# Editing a minibinder against segregation and condensation protein B

The starting design is a 77-residue minibinder with two helices, and its target is segregation and condensation protein B. Every structure here is computed, and every outcome reflects a model's assessment of the interface rather than a measurement.

Target sequence: METKRVIEAILFCSKDPVSLEKLMGVLPKETNRSIRHALEELASEYEKENRSFQLMEVAGGYQLATRPEYMEMVMKFFRKKRPKLSLPALETVSIIAYKQPVTRAEIERIRGVGVEGVLDTLLDRNLIRVAGRAKKPGGPLLYRTTREFLKYFDLKSLGDLPRIEPPHEGD

Starting binder: ELKKEIQFIIEAIEILEEIEEAAEEIYDSEDLTEDEKMEIKKFIKFLEKIYNNLYKLLLKVIYEKAEERVFKRKKKK

Here is the predicted structure of the unmutated complex.
């Protein structure tokens, strides 16, 4: 069986990015270099033939993904309105929504963990934006929600955020 | 616990979105009368209202639990 077609079949059936290590595990006669060459051949082939999908290197692995120009029609076909957010992203965006304008340090204090990667995700999806710098030493960035945040949560304005109850000992 | 409540809300949203997808598939069927299409469209609108409200509830619940955690840390100081 041709190596690049085996790799293509694996990528086609995979939900998540596939690492080189996993590909080598399935193809023990292949070297790291031979698998990389096969991946490069697949990527070149898809581009030359103007395929609707492309090979992407993501999170230390490889996956097939729809080209951006087809994404609107693909989402229409699957009737998806809002891409899902991970629980850490939901927690972080909720804090920003209610506390904005807010710095990374303030978010981390509330969450108790680092949030750099989650902030990058929220920025990439345009659910939050940088809204200036705090008047504190170092001038840390301030974050706010965007119009896309309002659309994601079906809110007319920030004034329509659900009211919260203040914390109390009984809870 | 805290994350279980949030997970239940997320799961409820996912189930409602799946039901909506099925209803939209039926709506696109060629075998429906105009009255039947209207009833399915009403049902779809009703589902959208419910899970949109669940998304807003999710924001509220997540934030309130985060604030409770901060409040408890302050009291222990």
């Amino acid at each position: 069986m041709e190596t690049k077609r085996v790799i293509e079949a694996i990528l086609f059936c995979s939900k998540d990015p596939v690492s080189l290590e996993k590909l080598m595990g399935v193809l023990p006669k292949e070297t790291n270099r031979s698998i990389r060459h096969a991946l490069e051949e697949l990527a070149s082939e898809y581009e030359k033939e103007n395929r609707s999908f492309q090979l992407m290197e993501v999170a230390g692995g490889y996956q097939l993904a729809t080209r951006p120009e087809y994404m609107e029609m693909v989402m229409k076909f699957f009737r998806k309105k809002r891409p899902k957010l991970s629980l850490p992203a939901l927690e972080t965006v909720s804090i920003i929504a209610y506390k904005q304008p807010v710095t990374r340090a303030e978010i981390e204090r509330i969450r108790g963990v680092g949030v750099e990667g989650v902030l990058d995700t929220l920025l990439d999806r345009n659910l939050i934006r940088v809204a200036g710098r705090a008047k504190k030493p170092g001038g840390p960035l301030l974050y706010r929600t965007t119009r896309e945040f309002l659309k994601y949560f079906d809110l007319k304005s920030l004034g329509d955020l659900p009211r919260i109850e203040p914390p109390h000992e009984g809870d | 616990e805290l994350k279980k409540e949030i997970q239940f809300i997320i799961e409820a949203i996912e189930i409602l979105e799946e039901i909506e997808e099925a209803a939209e598939e039926i709506y696109d069927s060629e075998d429906l009368t105009e009255d039947e299409k209207m009833e399915i469209k009403k049902f779809i609108k009703f589902l959208e209202k419910i899970y949109n409200n669940l998304y807003k509830l999710l924001l509220k619940v997540i934030y309130e639990k985060a604030e409770e955690r901060v409040f408890k840390r302050k009291k222990k100081k």

Helix 2 makes most of the contact. Its Tyr55, Leu59, Ile62 and Tyr63 lie along a largely nonpolar target surface that includes Leu90, Ile95, Phe149 and Phe153, while its Asn52 and Lys56 hydrogen-bond to target Asp154. From helix 1, Glu14 and Asp28 form salt bridges with target Lys84 and Arg79, respectively. Each mutant is built on, and compared with, the best design so far, called the template.

1. Put simply, Y55K is predicted to make this binder stick less tightly. On helix 2, Tyr55 rests against target Arg82, Tyr152 and Phe153. Lysine keeps both aromatic neighbours and hydrogen-bonds to the Tyr152 backbone, but both it and binder Asn52 lose Arg82. A broad ring probably suits this spot better than a positive charge beside an arginine.

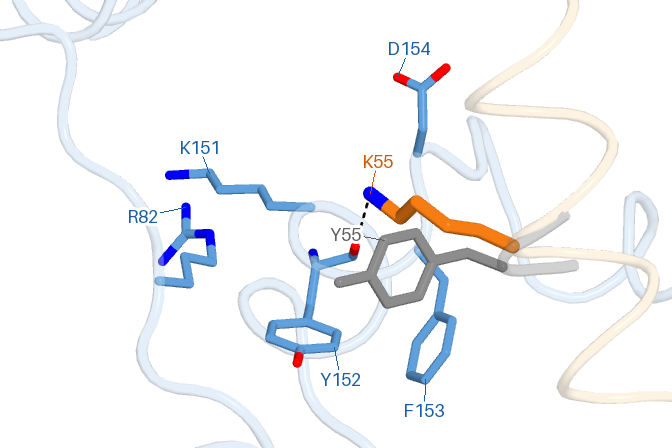
Y55K near target Arg82, Tyr152 and Phe153, with the old side chain gray, the new one orange and target residues blue. In every panel, a dashed line is a polar contact in that particular model; the text goes by what most predictions agree on, which may be fewer bonds.

2. The Q7K/Y63E change seems to hurt predicted binding. Gln7 on helix 1 has no steady partner, whereas Tyr63 on helix 2 nestles among target Ser94, Ile95, Tyr98, Lys99 and Ile164. The mutant cannot be placed reliably, so its contacts are unknown. Trading that ring for a charge is the likelier culprit, though the edits are not separated.

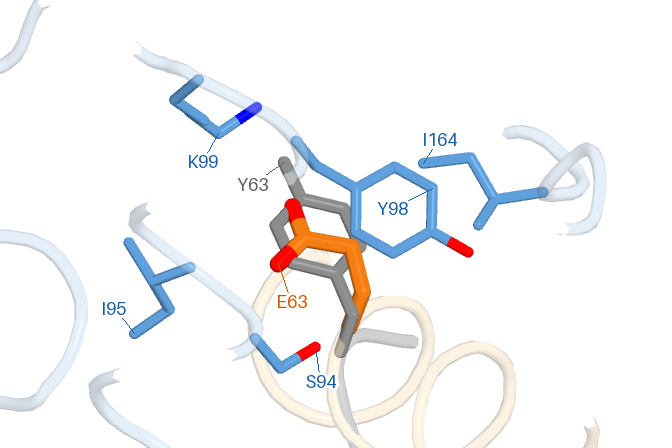
Y63E with target Ser94, Ile95, Tyr98, Lys99 and Ile164.

3. For the E24L mutant, we'd expect binding on par with the template's. Glu24 on helix 1 only grazes target Arg79, and leucine leans against it more fully. The added contact brings no evident benefit, and the edit is dropped.

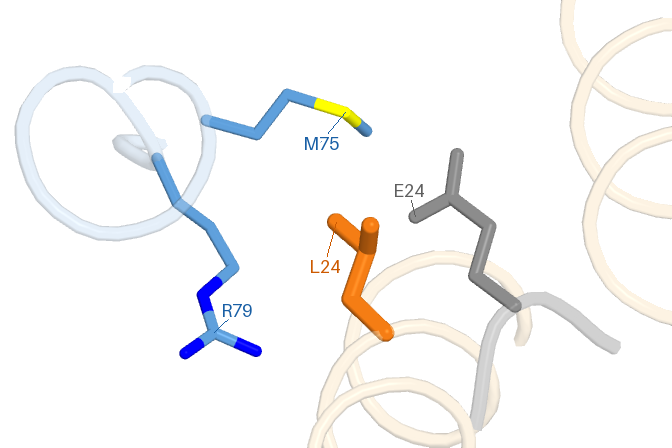
E24L beside target Met75 and Arg79.

4. With E20I, the binder may well bind more avidly, according to the prediction. Neither side chain at this helix 1 position touches the target steadily, so the contacts don't explain the gain. E20I joins the template.

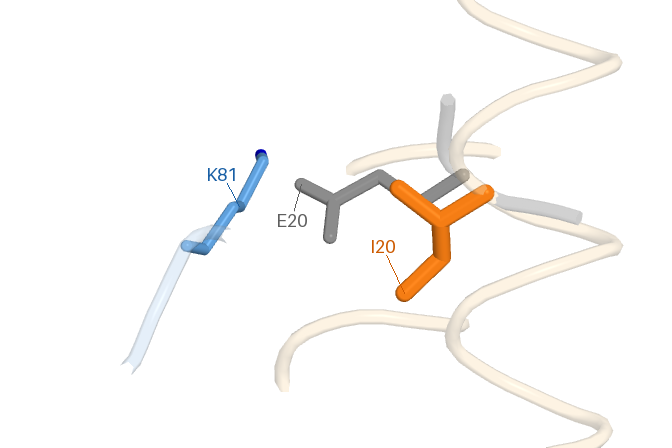
E20I shown with target Lys81.

5. I6L/N52Y loosens the binder's predicted grip. On helix 1, Ile6 brushes target Leu87, while leucine finds no lasting partner. On helix 2, Tyr52 keeps asparagine's hydrogen bond to target Arg82 but not the one to Asp154. Binder Tyr55 also loses Arg82, and binder Lys56 its salt bridge to Asp154, so the bulky ring may be disturbing a polar network.

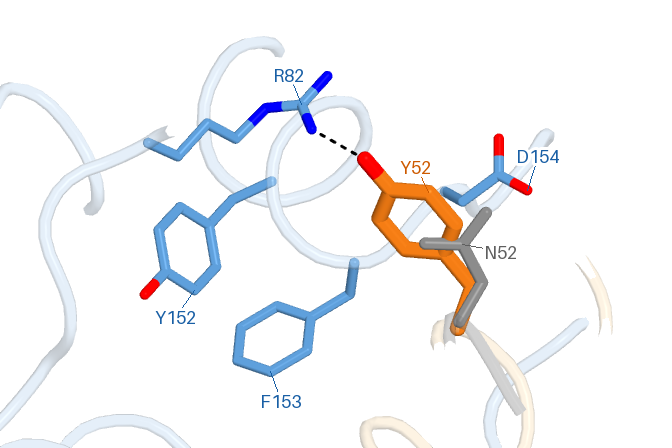
N52Y among target Arg82, Tyr152, Phe153 and Asp154.

6. The K56G/E68K change, on helix 2, appears to hurt modelled binding badly. Lys56 holds target Asp154 by a salt bridge and a backbone hydrogen bond and touches Leu155, while binder Glu68 hardly reaches target Pro167. No dependable arrangement emerges for the mutant. Glycine removes the side chain and tends to destabilize helices, which could explain the drop, although E68K may contribute.

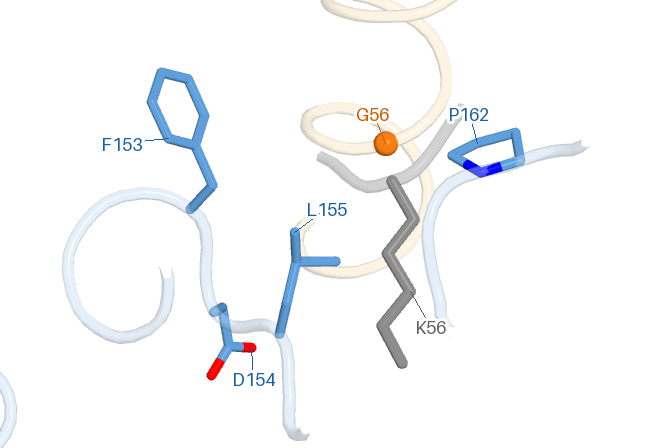
K56G with target Phe153, Asp154, Leu155 and Pro162.

7. For K60I/E67V, we'd expect far weaker binding than the template's. Both new helix 2 residues find partners: Ile60 adds target Ile164 to lysine's contact with Pro162, and Val67 meets target Pro167. However, binder Glu67's salt bridge to target Lys99 disappears, as does binder Glu64's hydrogen bond to the target backbone at Glu165. The nonpolar contacts apparently cannot replace these polar links.

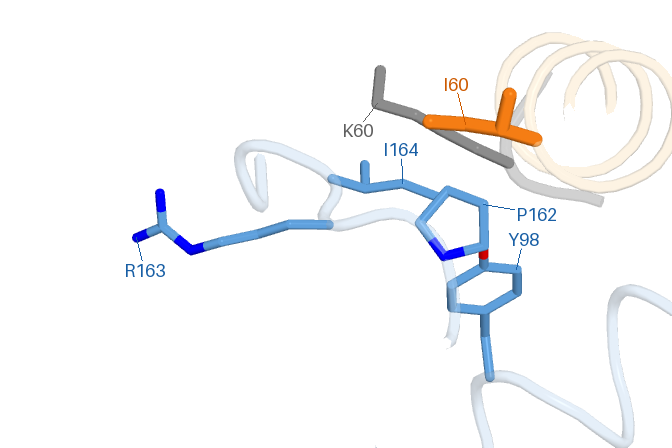
K60I near target Tyr98, Pro162 and Ile164.

8. With Y27F/I62L, the model suggests more avid binding. Tyr27 on helix 1 has no stable contact, but phenylalanine, lacking the hydroxyl, settles against target Met71 and Met75. On helix 2, Leu62 retains target Leu90 and Glu91 and also reaches Leu87. Either edit could be improving the hydrophobic fit, and both are carried forward.

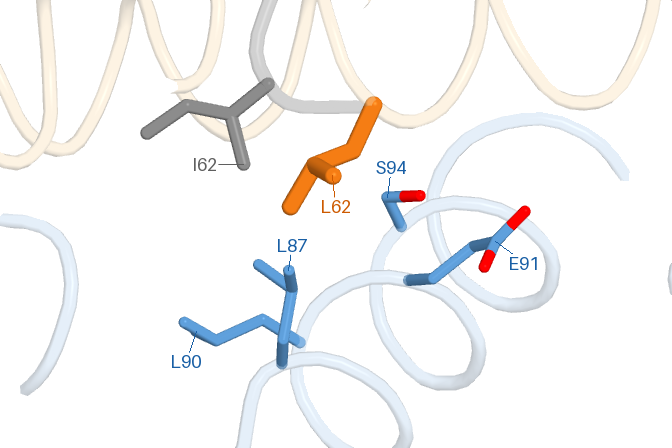
I62L with target Leu87, Leu90, Glu91 and Ser94.

9. In short, E21K/E24I is computed to make the binder stick less tightly. These helix 1 glutamates form salt bridges with target Lys81 and Arg79, respectively. Lys21 has no steady partner, Ile24 merely rests on Arg79, and binder Asp28 loses its own bridge to that arginine. Making this face more positive probably suits the basic target loop poorly.

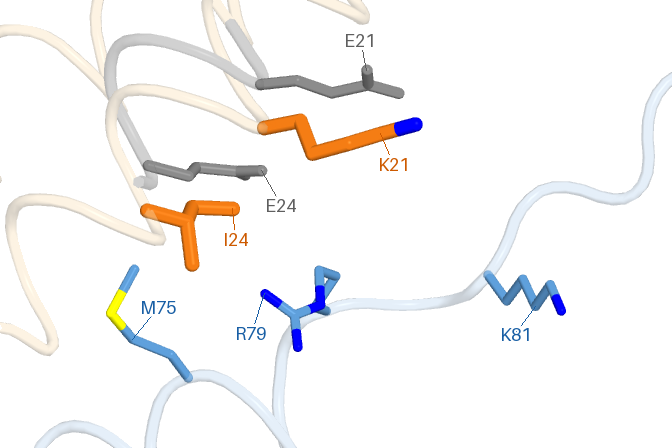
E21K/E24I with target Met75, Arg79 and Lys81.

10. The E34D/K41I change seems to help in the prediction. Early in helix 2, Asp34 touches target Pro68 as glutamate does. Lys41 has no regular partner, whereas isoleucine sits against target Met71 and Met75, and binder Asp35 and Met38 gain target Met56 and Ala65, respectively. Covering the methionines is a plausible cause, though neither edit is tested alone. Both enter the template.

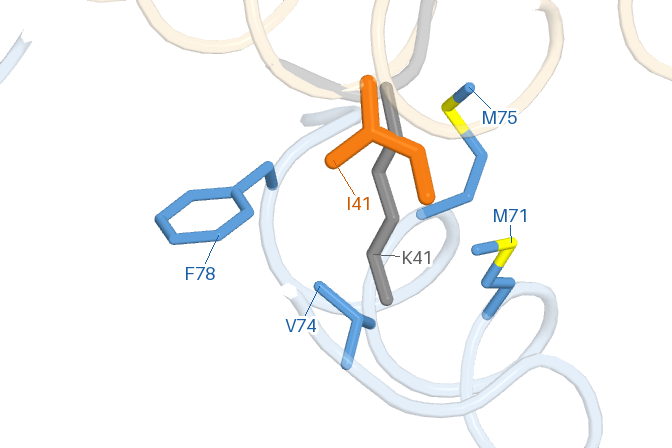
K41I, with the old binder laid onto the new pose, near target Met71, Val74, Met75 and Phe78.

11. For M38A/F71Y, expected binding is about level with the template's. Shrinking Met38 on helix 2 exchanges target Ala65 and Met71 for Met56. Further along, binder Phe71 lies against target Pro167, His168 and Glu169, while tyrosine only skims His168. These contacts may be dispensable, or the effects may offset each other. The template stays.

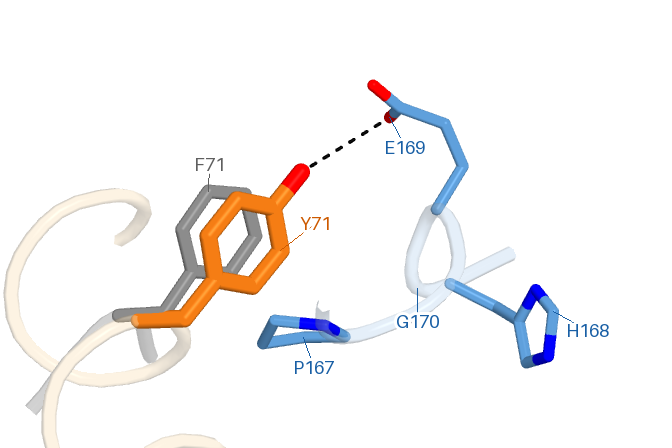
F71Y alongside target Pro167, His168 and Glu169.

12. With E48Q/F71I, the binder is predicted to bind much as before. On helix 2, Glu48 forms a salt bridge with target Arg79 and a hydrogen bond to the Lys80 backbone; glutamine bonds to the target's Phe78 backbone instead. Binder Ile71 lets go of the target's tail, again suggesting that this contact adds little. Neither edit is kept.

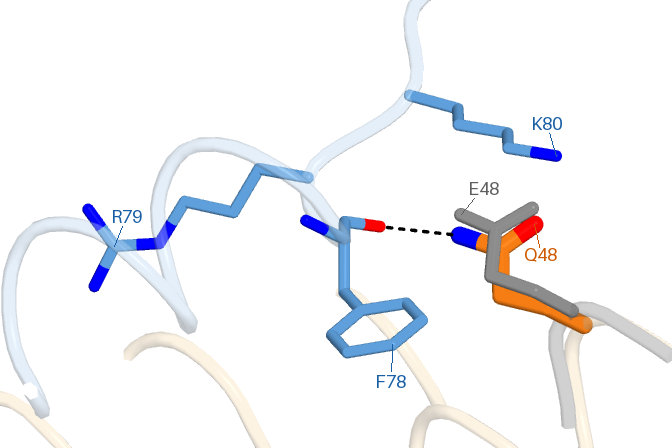
E48Q with target Phe78, Arg79 and Lys80.

13. Put plainly, I10K/L58V makes the modelled binder stick far less tightly. Ile10 on helix 1 touches target Leu87, and lysine gives that up. Position 58 on helix 2 only grazes target Leu90 with either side chain. Farther away, binder Ile41 loses target Met75 and binder Glu48 its bridge to target Arg79, so the edits may upset how the helices sit together.

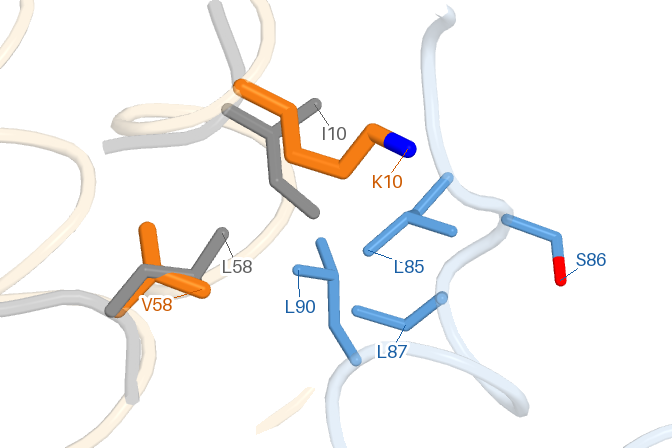
I10K/L58V near target Leu85, Leu87 and Leu90.

14. The E48Q change alone seems to do nothing to predicted binding. This helix 2 residue again swaps its links to target Arg79 and Lys80 for a hydrogen bond to the Phe78 backbone. Its charge therefore looks optional, perhaps because binder Asp28 picks up a salt bridge to Arg79. The template keeps glutamate.

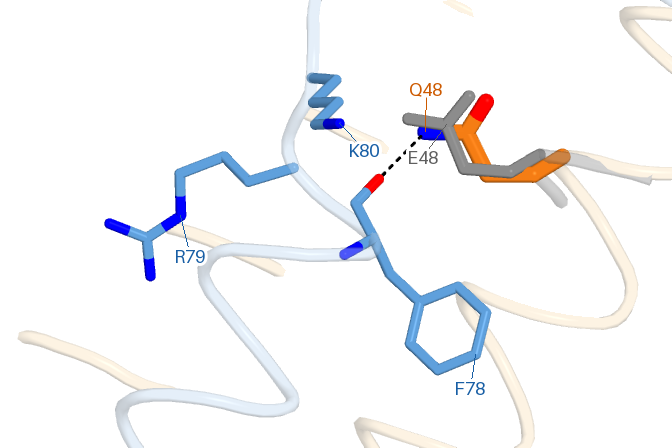
E48Q as a single edit, beside target Phe78, Arg79 and Lys80.

15. For L59H/E64D, both on helix 2, we'd expect weaker binding than the template's. Leu59 fits against target Ser94, Phe149 and Phe153. Histidine keeps the phenylalanines and reaches target Leu155 and Leu161, but brings a polar ring into oily surroundings. The shorter Asp64 loses target Ile164 and the hydrogen bond to the Glu165 backbone. Either edit could be responsible.

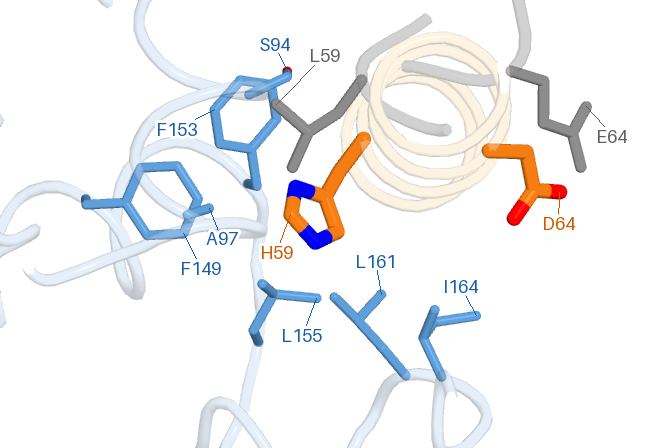
L59H/E64D with target Phe149, Phe153, Leu155, Leu161 and Ile164.

16. With L59F/E64R, the prediction is for much less avid binding. Phe59 keeps leucine's partners and adds target Val93, Ala97 and Leu161, while Arg64 retains only glancing contact with target Ile164 and Glu165. The larger ring may wedge helix 2 out of position, or the lost backbone hydrogen bond may matter. Touching more residues does not guarantee a better fit.

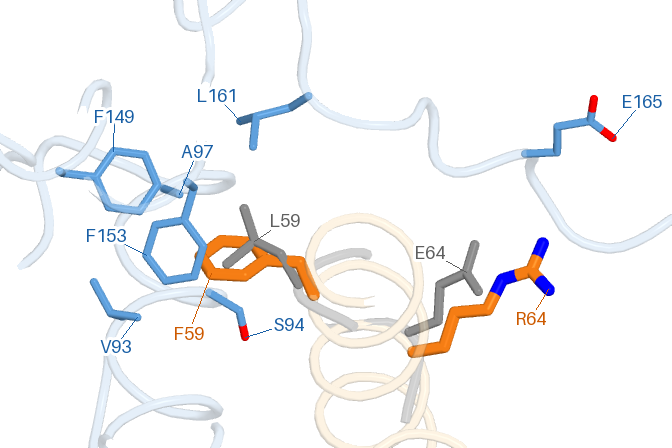
L59F/E64R with target Val93, Ala97, Phe149, Phe153 and Glu165.

17. Put simply, V70M is predicted to leave the binder sticking as before. Late in helix 2, Val70 touches target Ile110, and the longer methionine also reaches Arg109. Extra reach at this edge seems to offer little, so valine stays.

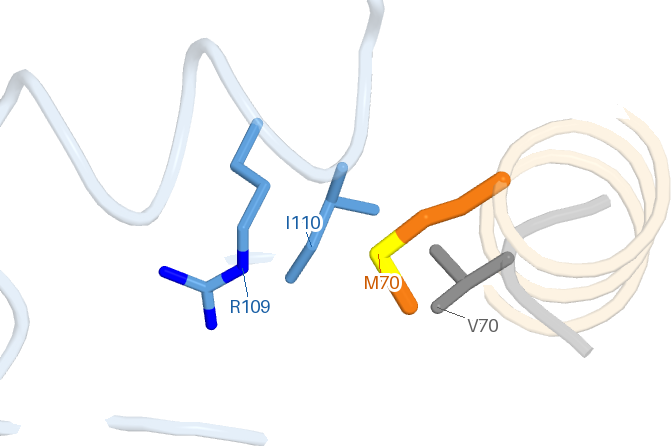
V70M beside target Arg109 and Ile110.

The best design overall is mutant 10, which carries E20I/Y27F/E34D/K41I/I62L. It is predicted to bind far better than the starting design, and its interface is modelled with confidence.

Final binder: ELKKEIQFIIEAIEILEEIIEAAEEIFDSEDLTDDEKMEIIKFIKFLEKIYNNLYKLLLKVLYEKAEERVFKRKKKK

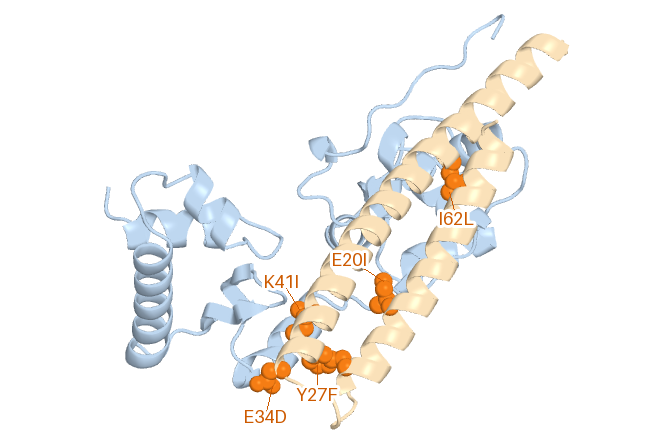
The final complex, with the target pale blue, the binder pale orange and side chains that differ from the start as orange spheres.

The predictions favor a binder with a well-fitted hydrophobic stripe on helix 2: tyrosines at 55 and 63 and leucines at 59 and 62, supported by Ile10 against target Leu87. They also favor nonpolar residues at binder positions 27 and 41, covering target Met71 and Met75, and isoleucine at binder position 20 for reasons that remain unclear. Since most edits come in pairs, many of these individual preferences are inferences.

Around those patches, the favored designs keep their polar partners: binder Asn52 and Lys56 with target Asp154, binder Glu64 with the target's Glu165 backbone, binder Glu67 with target Lys99, and acidic helix 1 residues near target Arg79 and Lys81. Binder positions 38, 48, 70 and 71 tolerate the substitutions tried. The predictions argue against charges at hydrophobic positions, a polar or bulkier ring at 59, glycine at 56, and giving up the polar links late in helix 2 simply to add nonpolar contact.